# Substitutions in an antibody Fv designed against a Pseudomonas TriTu family immunity protein

Target, a TriTu family immunity protein from Pseudomonas: MFIEILAWLDVNSKRKLELNENELSSSAVINIDDECNLARLTLWDDDSCVIEAVNVDTGSYIINERYEIKDLQGFIDVFGKFNAVLK

Starting Fv, with each chain numbered sequentially: VH: QVQLVQSGGEVKKPGASVKVSCKASGYTFTKHLISWVRQAPGQGLEWMGWIVIGFVYPKYAQKVQGRVSMTIDTHTSTANMELRSLRSDDTAVYYCAKDHGPEGNRNNQEYMEVWGQGTTVTVSS VL: DVVMTQSPLSLPVTLGQPASISCRSSQSLVDSDGDIQLSWFQQRPGQSPRRLIYKGSNRSSGVPDRFSGSGSGTDFTLKISRVEAEDVGVYYCMQYIQSPFTFGGGTKVEIK

Here is the predicted structure of the unmutated complex.
Amino acid sequence: MFIEILAWLDVNSKRKLELNENELSSSAVINIDDECNLARLTLWDDDSCVIEAVNVDTGSYIINERYEIKDLQGFIDVFGKFNAVLK
Amino acid sequence: QVQLVQSGGEVKKPGASVKVSCKASGYTFTKHLISWVRQAPGQGLEWMGWIVIGFVYPKYAQKVQGRVSMTIDTHTSTANMELRSLRSDDTAVYYCAKDHGPEGNRNNQEYMEVWGQGTTVTVSS
Amino acid sequence: DVVMTQSPLSLPVTLGQPASISCRSSQSLVDSDGDIQLSWFQQRPGQSPRRLIYKGSNRSSGVPDRFSGSGSGTDFTLKISRVEAEDVGVYYCMQYIQSPFTFGGGTKVEIK
């Protein structure tokens, strides 16, 4: 369902999506690096997803969680959680 | 066991640069933060900055801003601090230090739990 | 910047007696969760610093029970209940409520 999630992101996200491919896997990454936020969402073609965010003033992680995505709604929930930690 | 092993001492002339390395072992290097602290002879501790390893995101003390670069090499689990345009008042022991706690839990982020052995940098003409 | 002020600068103590070191900050070190963003470090002669206390009162792993931290808001204390010869060195407080992280000037503990 990696492809289904990418299609959903193309329609529903304003964030730039960086696509990466190597010998073993494909991934899609949303990087956020602005004055207020340092965060990253990574989705792999095995439907695993990691969301990371740090406090730019202290370097402390706000979130650093791994999920196994089982359906599109599951991804939408994780994406919502990711956006909720941004300023 | 967590260890931070630093590069050897150096003698430099004013205007030169120095690069201090800090090799980490015994933990997941990319999930943590490295702080840099220096201590002039007979003086107290002075924070120079930190780097969030997983994001390659440094933050520098204003006093050294513009002269310092903090970088990483994930292949060797090594953090580096370069200080440029050296002055005599940069003579100090330079330390790296690792934070504590698991990734992703802000209530467990604690600083400078484990320290390197220190690197003496002497700037003299 | 948060200014950290330690007293005394030098603290001669008799073996087996208590010692008390004060640290004052120019602003509150209590975060929005109520946690104190202050650590204490020990530096023995010729050695790297060692963290003793974090979050104002929690002992780091391997730190003897004779070390305790306390305090509130802007006033903090490190106590050594019974000073031992190995406790000789310089003690520093550090705030980490905000960057730049700042240290107190240090307190030198000596055996008289």

All structures and binding outcomes described here come from prediction, and none has been measured.

## Trial 1

With VH F55Q/G104Y, predicted affinity decreases sharply. In the starting design, VH F55 of CDR-H2 lies against target L38, A39, R40, E52, V54 and Y61, while VH G104 of CDR-H3 only grazes target N64. The variant has no reliable bound structure. Polar glutamine may be a poor replacement for a ring covering so much surface, although the added bulk at VH 104 could also be responsible.

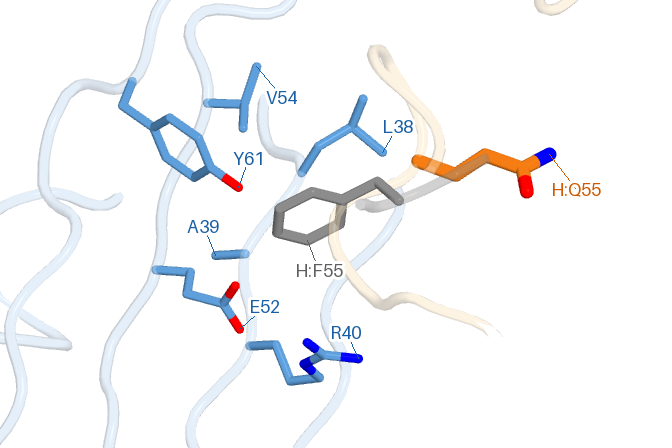
VH F55Q beside target L38, A39, R40, E52, V54 and Y61, with the old side chain gray, the new one orange and target residues blue. Only one of the repeated predictions is pictured each time, with dashes for its possible hydrogen bonds; the text follows the consensus of the predictions, so the two can differ.

## Trial 2

The VH W50S/F55V variant is predicted to bind far more weakly, and its position on the target is uncertain. VH W50 normally rests on T58 and G59 in the target's V56–Y61 loop. Both substitutions trade an aromatic ring for a small side chain, probably thinning the packing on the loop and the neighboring strands at once.

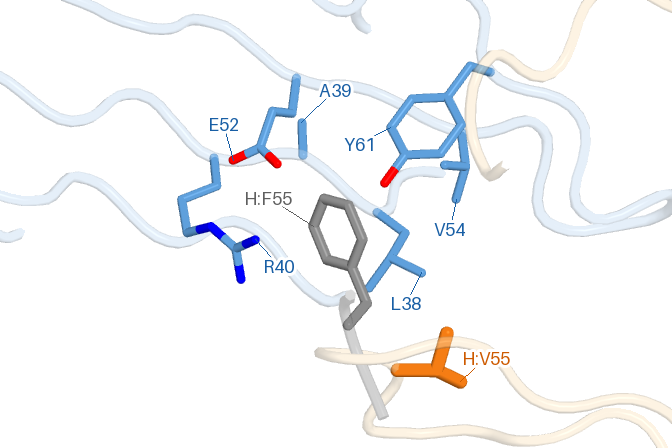
VH F55V overlaid on the earlier complex, near target L38, A39, R40, E52, V54 and Y61.

## Trial 3

VH G54R with VL S99D brings a large decrease in predicted affinity. The backbone of VH G54 hydrogen-bonds to target R40, and VL S99 of CDR-L3 bonds to the backbone of target D57. No dependable complex emerges. Each substitution would put a charge near a like charge on the target, so repulsion is plausible at either site.

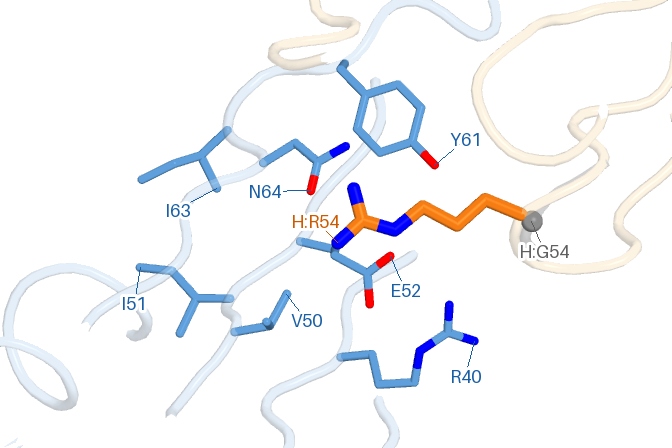
VH G54R overlaid on the earlier complex, with target R40, E52 and Y61 among its neighbors.

## Trial 4

Combining VH G104F with VL F101Y gives a design predicted to bind much more weakly. VL F101 ordinarily packs against target T58, and the variant cannot be placed with confidence. As in trial 1, a ring replaces the glycine near target N64, which suggests limited room or a need for backbone flexibility. The new hydroxyl at VL 101 may also interfere.

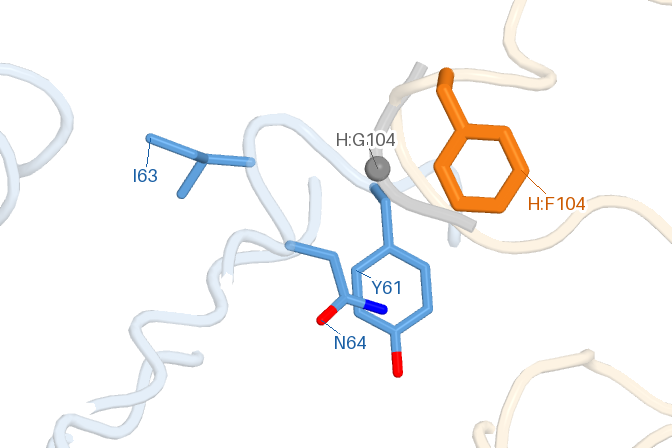
VH G104F overlaid on the earlier complex, near target Y61, I63 and N64.

## Trial 5

Predicted affinity decreases steeply for VH L33Y/F55I, which lacks a convincing binding mode. VH L33 of CDR-H1 sits against target G59. A glycine lets its partner approach the backbone closely, so the longer tyrosine may not fit. At VH 55, isoleucine keeps the hydrophobic character but gives up the flat face of phenylalanine.

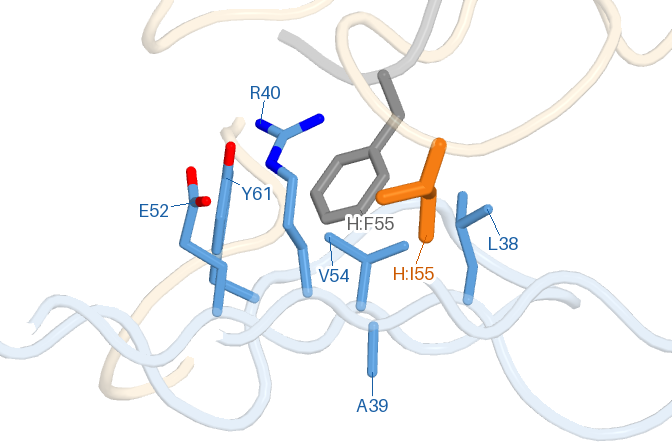
VH F55I overlaid on the earlier complex, near target L38, A39, R40, E52, V54 and Y61.

## Trial 6

VH E103A with VL S99N leaves predicted affinity essentially unchanged. Neither glutamate nor alanine at VH 103 makes a persistent target contact, and VL N99 preserves the hydrogen bond to the backbone of target D57, as a small neutral polar residue can. Elsewhere, VH W50 gains packing on target D57 and VH N107 a hydrogen bond to target S60, without evident benefit. The starting design remains the current lead.

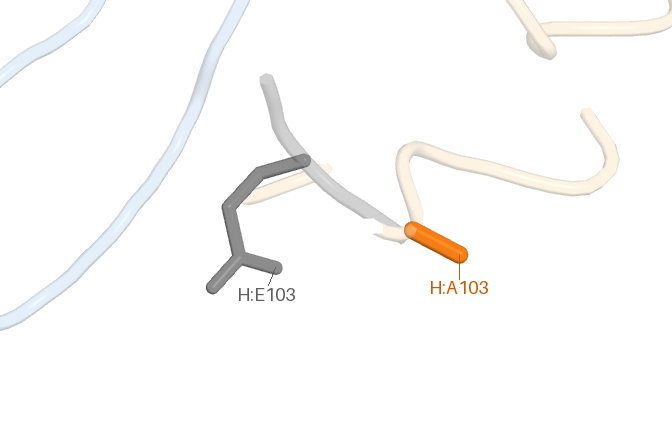
VH E103A, with the earlier binder overlaid on the new complex and no target residue near enough to draw.

## Trial 7

The VH F55L/Y57W pair is predicted to bind far more weakly. Both original CDR-H2 rings touch target L38, and their replacements yield no trustworthy complex. Leucine may cover too little of the strand surface, or tryptophan may crowd it. Every replacement of VH F55 so far accompanies a large loss, though always alongside a second substitution.

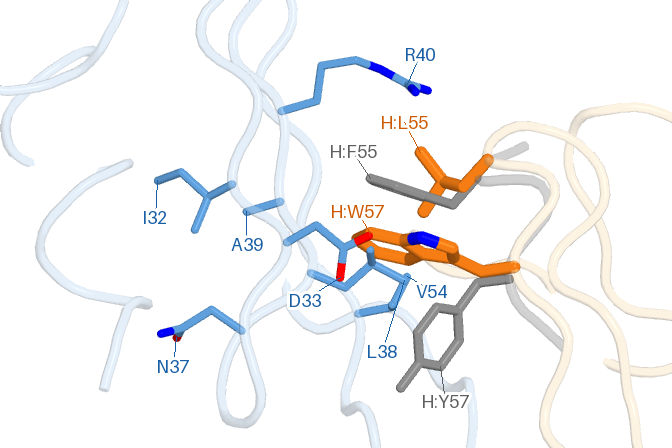
VH F55L/Y57W overlaid on the earlier complex, near target residues including L38, A39, R40 and V54.

## Trial 8

For VH L33Y/E103N, the decrease in predicted affinity is again large, and the bound arrangement is unresolved. VH E103 has no lasting target contact and tolerates alanine in trial 6. Suspicion therefore falls on the tyrosine facing target G59, shared with trial 5, although an effect of asparagine on CDR-H3 cannot be excluded.

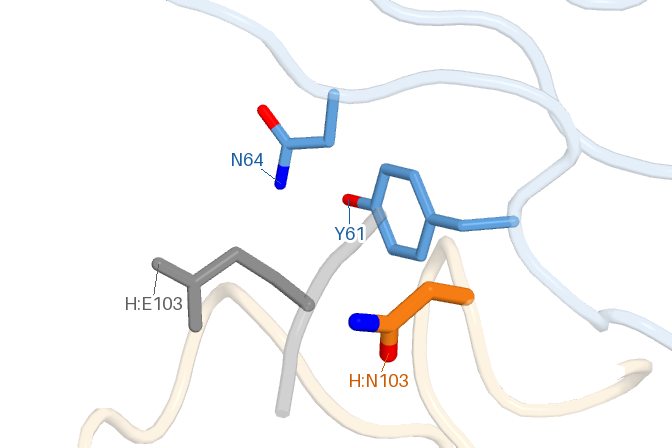
VH E103N overlaid on the earlier complex, near target Y61 and N64.

## Trial 9

Introducing VH L33P with VL S99R makes predicted affinity decrease drastically, leaving no well-defined complex. Proline could distort CDR-H1 where leucine meets target G59. Arginine might seem a natural partner for target D57, but VL S99 bonds to that residue's backbone, and a long charged side chain may be unable to reproduce this short-range contact.

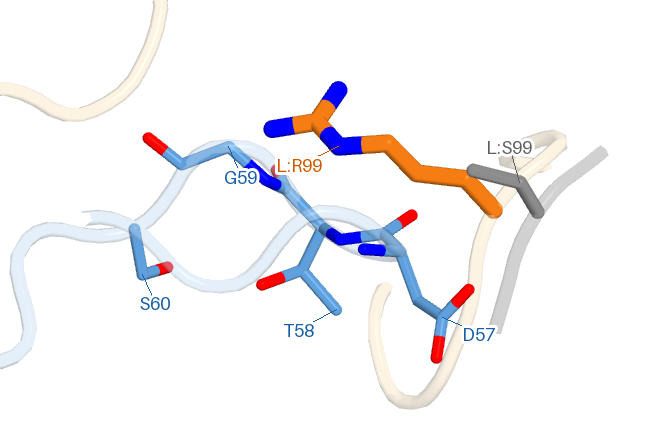
VL S99R overlaid on the earlier complex, near target D57, T58, G59 and S60.

## Trial 10

With VH N107I/Y111V, predicted affinity increases. VH N107 in CDR-H3 has no stable target contact, whereas isoleucine packs along target Y61, I62, I63 and N64, where the loop runs into a strand. VH V111 gives up tyrosine's hydrogen bond to the backbone of target T58 and only brushes target S60.

In addition, VH W50 reaches target V56, VH P102 packs on target N64, and VL S99 adds a backbone-to-backbone hydrogen bond with target D57. The new hydrophobic packing at VH 107 plausibly outweighs the lost bond, though the substitutions are not tested separately. This variant becomes the current lead.

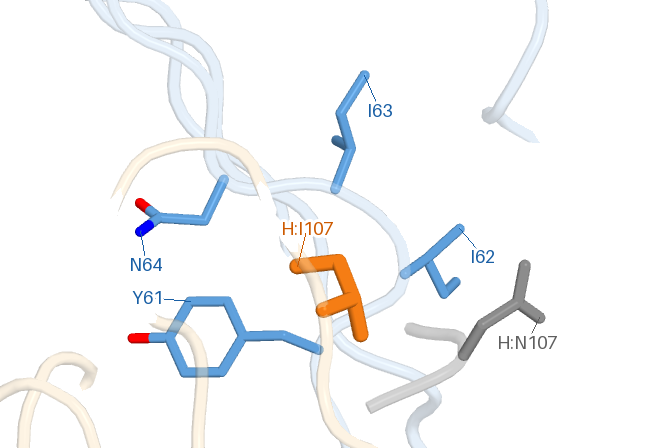
VH N107I against target Y61, I62, I63 and N64, with the earlier binder overlaid on the new complex.

## Trial 11

VH V52K with VL S99H is predicted to bind much more weakly than the current lead. VH V52 packs on target V54 and G59, a nonpolar setting where burying a lysine charge would probably be costly. Histidine also adds bulk where VL S99 bonds to the backbone of target D57. Without a reliable complex, the two effects cannot be told apart.

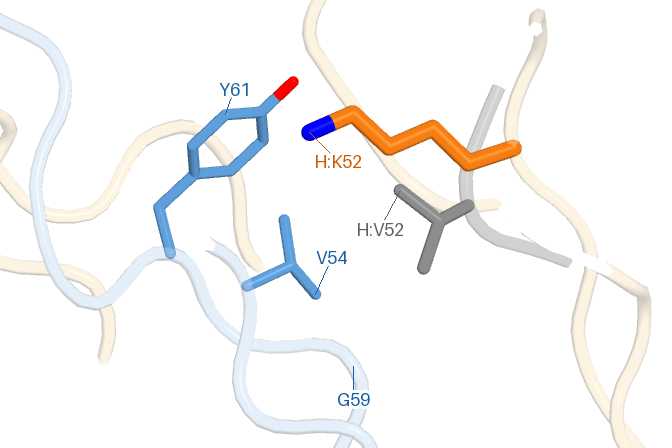
VH V52K overlaid on the earlier complex, near target V54, G59 and Y61.

## Trial 12

A large decrease in predicted affinity follows VH K31R with VL F101L. In the current lead, VH K31 of CDR-H1 hydrogen-bonds to target N64 and VL F101 packs on target T58. The variant finds no secure placement. Both substitutions are conservative, retaining charge or hydrophobicity, so shape may matter at one or both sites.

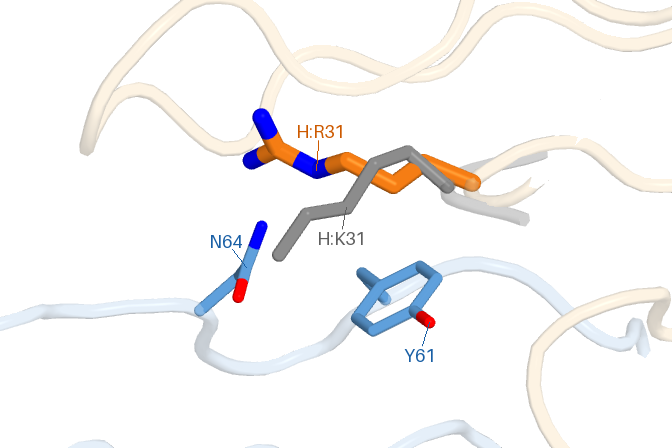
VH K31R near target Y61 and N64.

## Trial 13

For VH G104D with VL Y96P, predicted affinity decreases greatly and no credible complex forms. The original residues make only glancing contacts, with target N64 and T58 respectively, so lost contacts hardly explain the result. Replacing a glycine or introducing a proline could reshape a CDR loop. Aspartate, like the rings tried earlier at VH 104, lacks glycine's conformational freedom.

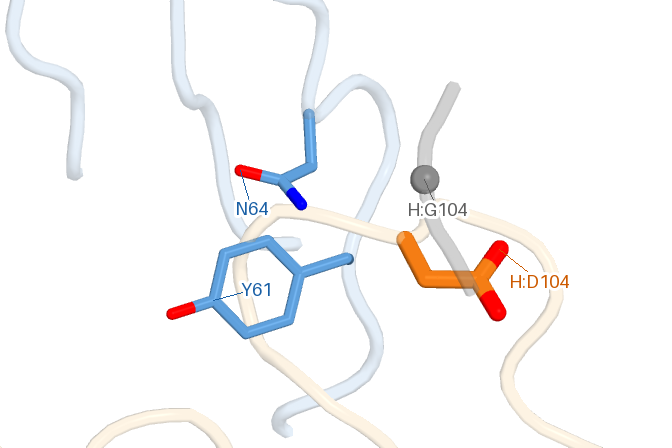
VH G104D overlaid on the earlier complex, near target Y61 and N64.

## Trial 14

Pairing VH L33F with VL F101L yields a design predicted to bind far more weakly, with an uncertain binding mode. Phenylalanine may crowd target G59, as suspected for tyrosine at VH 33, and leucine removes the ring from target T58. Since VL F101L also appears in trial 12, it could account for both losses.

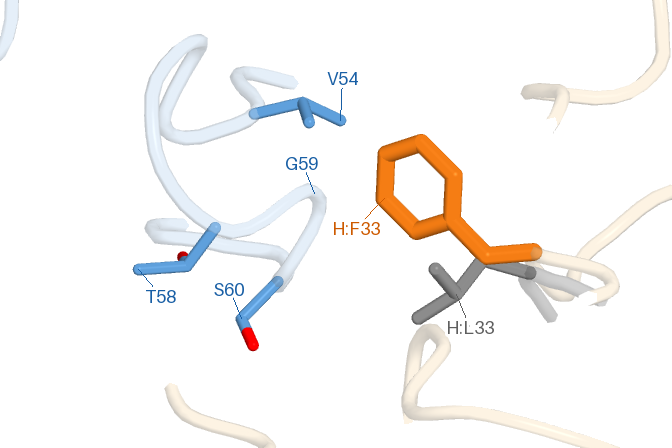
VH L33F overlaid on the earlier complex, near target V54, T58, G59 and S60.

## Trial 15

Predicted affinity decreases heavily on making VH W50D with VL I97T, and the variant has no dependable orientation. VH W50 spans target V56, T58 and G59, whereas VL I97 scarcely reaches target T58. Loss of the broad indole is the likelier cause, consistent with the serine variant of trial 2. Aspartate also brings a negative charge toward target D57.

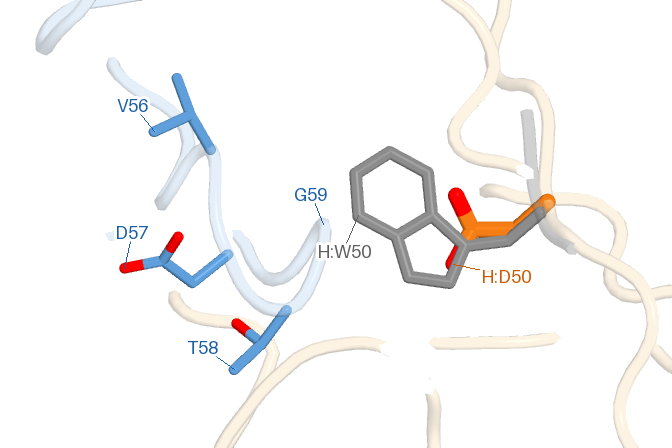
VH W50D overlaid on the earlier complex, near target V56, D57, T58 and G59.

## Trial 16

The VH P102L/I107Y variant is predicted to bind much more weakly. VH L102 retains proline's packing on target Y61 but loses target N64. VH Y107 merely skims target Y61 and I62, where isoleucine packs along Y61 through N64, and VH N105 loses its hydrogen bond to the backbone of target R66. CDR-H3 seems to lift from the strand, perhaps because tyrosine fits poorly or because proline had held the loop in shape.

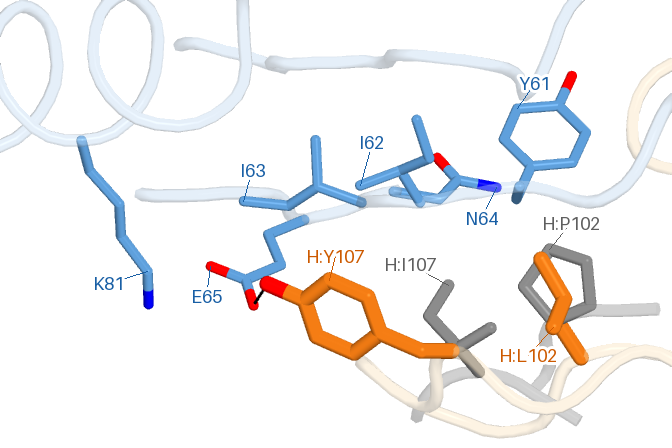
VH P102L/I107Y near target Y61, I62, I63, N64, E65 and K81.

## Trial 17

VH Q109N/V111Y is predicted to bind more tightly. VH Q109 only grazes target Y61, but the shorter asparagine packs on target S60 and Y61 and hydrogen-bonds to the Y61 backbone. The restored VH Y111 packs on target T58 and hydrogen-bonds to its backbone and side chain, as well as to target S60.

These gains appear to outweigh the loss of packing by VH W50 on target V56 and by VH V52 on target V54, and of a bond from VH K59 to the target V56 backbone. Either substitution may contribute, and both join VH I107 in the current lead.

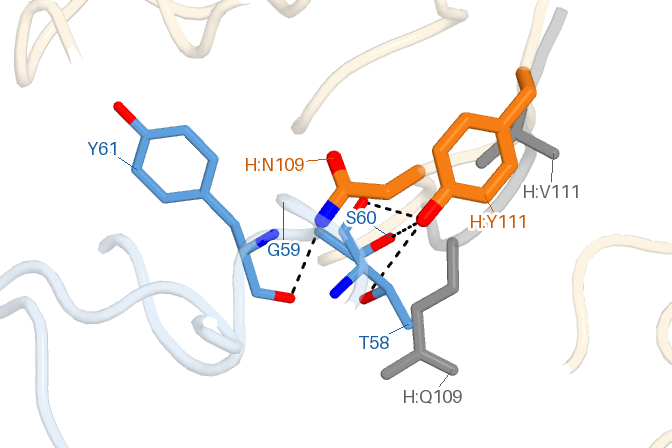
VH Q109N/V111Y beside target T58, G59, S60 and Y61.

## Trial 18

With VH G54P/Y111R, predicted affinity decreases. VH P54 keeps the backbone hydrogen bond to target R40. VH R111 still bonds to target S60 and the T58 backbone, but lacks tyrosine's packing and additional bond on T58.

VH K31 loses a salt bridge with target E52 and its bond to target N64, and VH F55 leaves target Y61. A new backbone bond from VH K31 to target Y61, and renewed packing of VH W50 and V52 on target V56 and V54, apparently do not compensate. Either substitution could drive this rearrangement, and neither is kept.

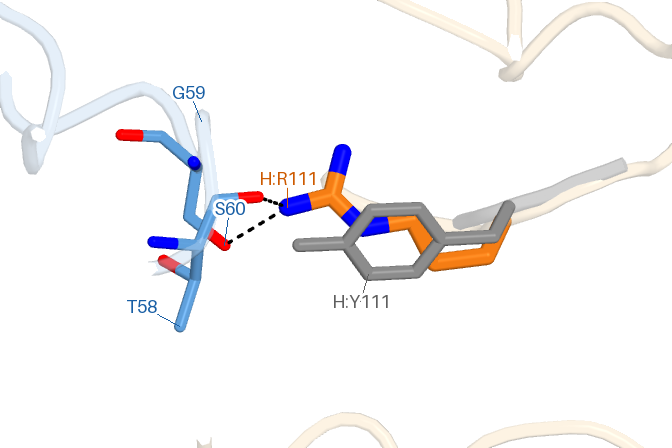
VH Y111R beside target T58, G59 and S60.

## What the target wants from a binder

The best design is that of trial 17, which differs from the start by VH N107I/Q109N. It has a confidently modelled interface and is predicted to bind far more tightly than the starting Fv.

Final sequence: VH: QVQLVQSGGEVKKPGASVKVSCKASGYTFTKHLISWVRQAPGQGLEWMGWIVIGFVYPKYAQKVQGRVSMTIDTHTSTANMELRSLRSDDTAVYYCAKDHGPEGNRINNEYMEVWGQGTTVTVSS VL: DVVMTQSPLSLPVTLGQPASISCRSSQSLVDSDGDIQLSWFQQRPGQSPRRLIYKGSNRSSGVPDRFSGSGSGTDFTLKISRVEAEDVGVYYCMQYIQSPFTFGGGTKVEIK

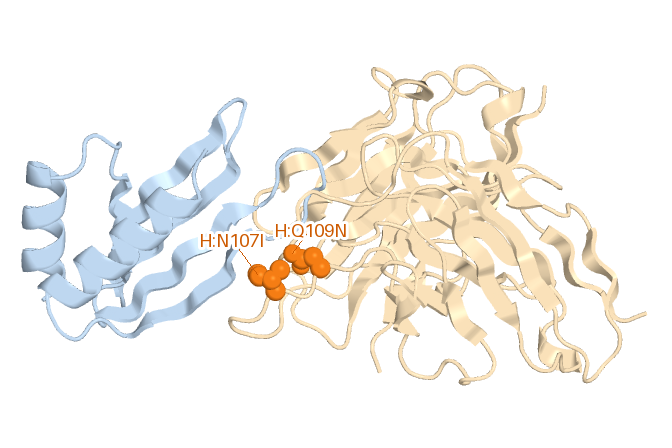
The whole final complex, with the target pale blue, the binder pale orange and side chains that differ from the start as orange spheres.

The predictions favor a close fit around the target's V56–Y61 loop, with compact hydrophobic VH L33 and V52 against target G59 and aromatic VH W50 and Y111 against target T58. VL F101 also seems worth retaining. Neutral polar groups suit the loop's backbone and hydroxyls: VH Y111 at target T58 and S60, VH N109 at target Y61, and serine or asparagine at VL 99 beside target D57.

On the strands, they favor a flat ring at VH 55 over the patch around target L38, R40 and V54, supported by VH Y57, and a branched aliphatic residue at VH 107 along target Y61–N64. VH P102 and N105 extend the grip to target N64–R66. Glycines at VH 54 and 104 offer backbone hydrogen bonds to target R40 and N64, while lysines at VH 31 and 59 pair with target E52 and D57.

The predictions disfavor shrinking the interface aromatics, placing rings at VH 33, adding charge at VH 50, VH 52 or VL 99, and replacing the two glycines. Because all substitutions come in pairs, these preferences for individual positions remain inferences.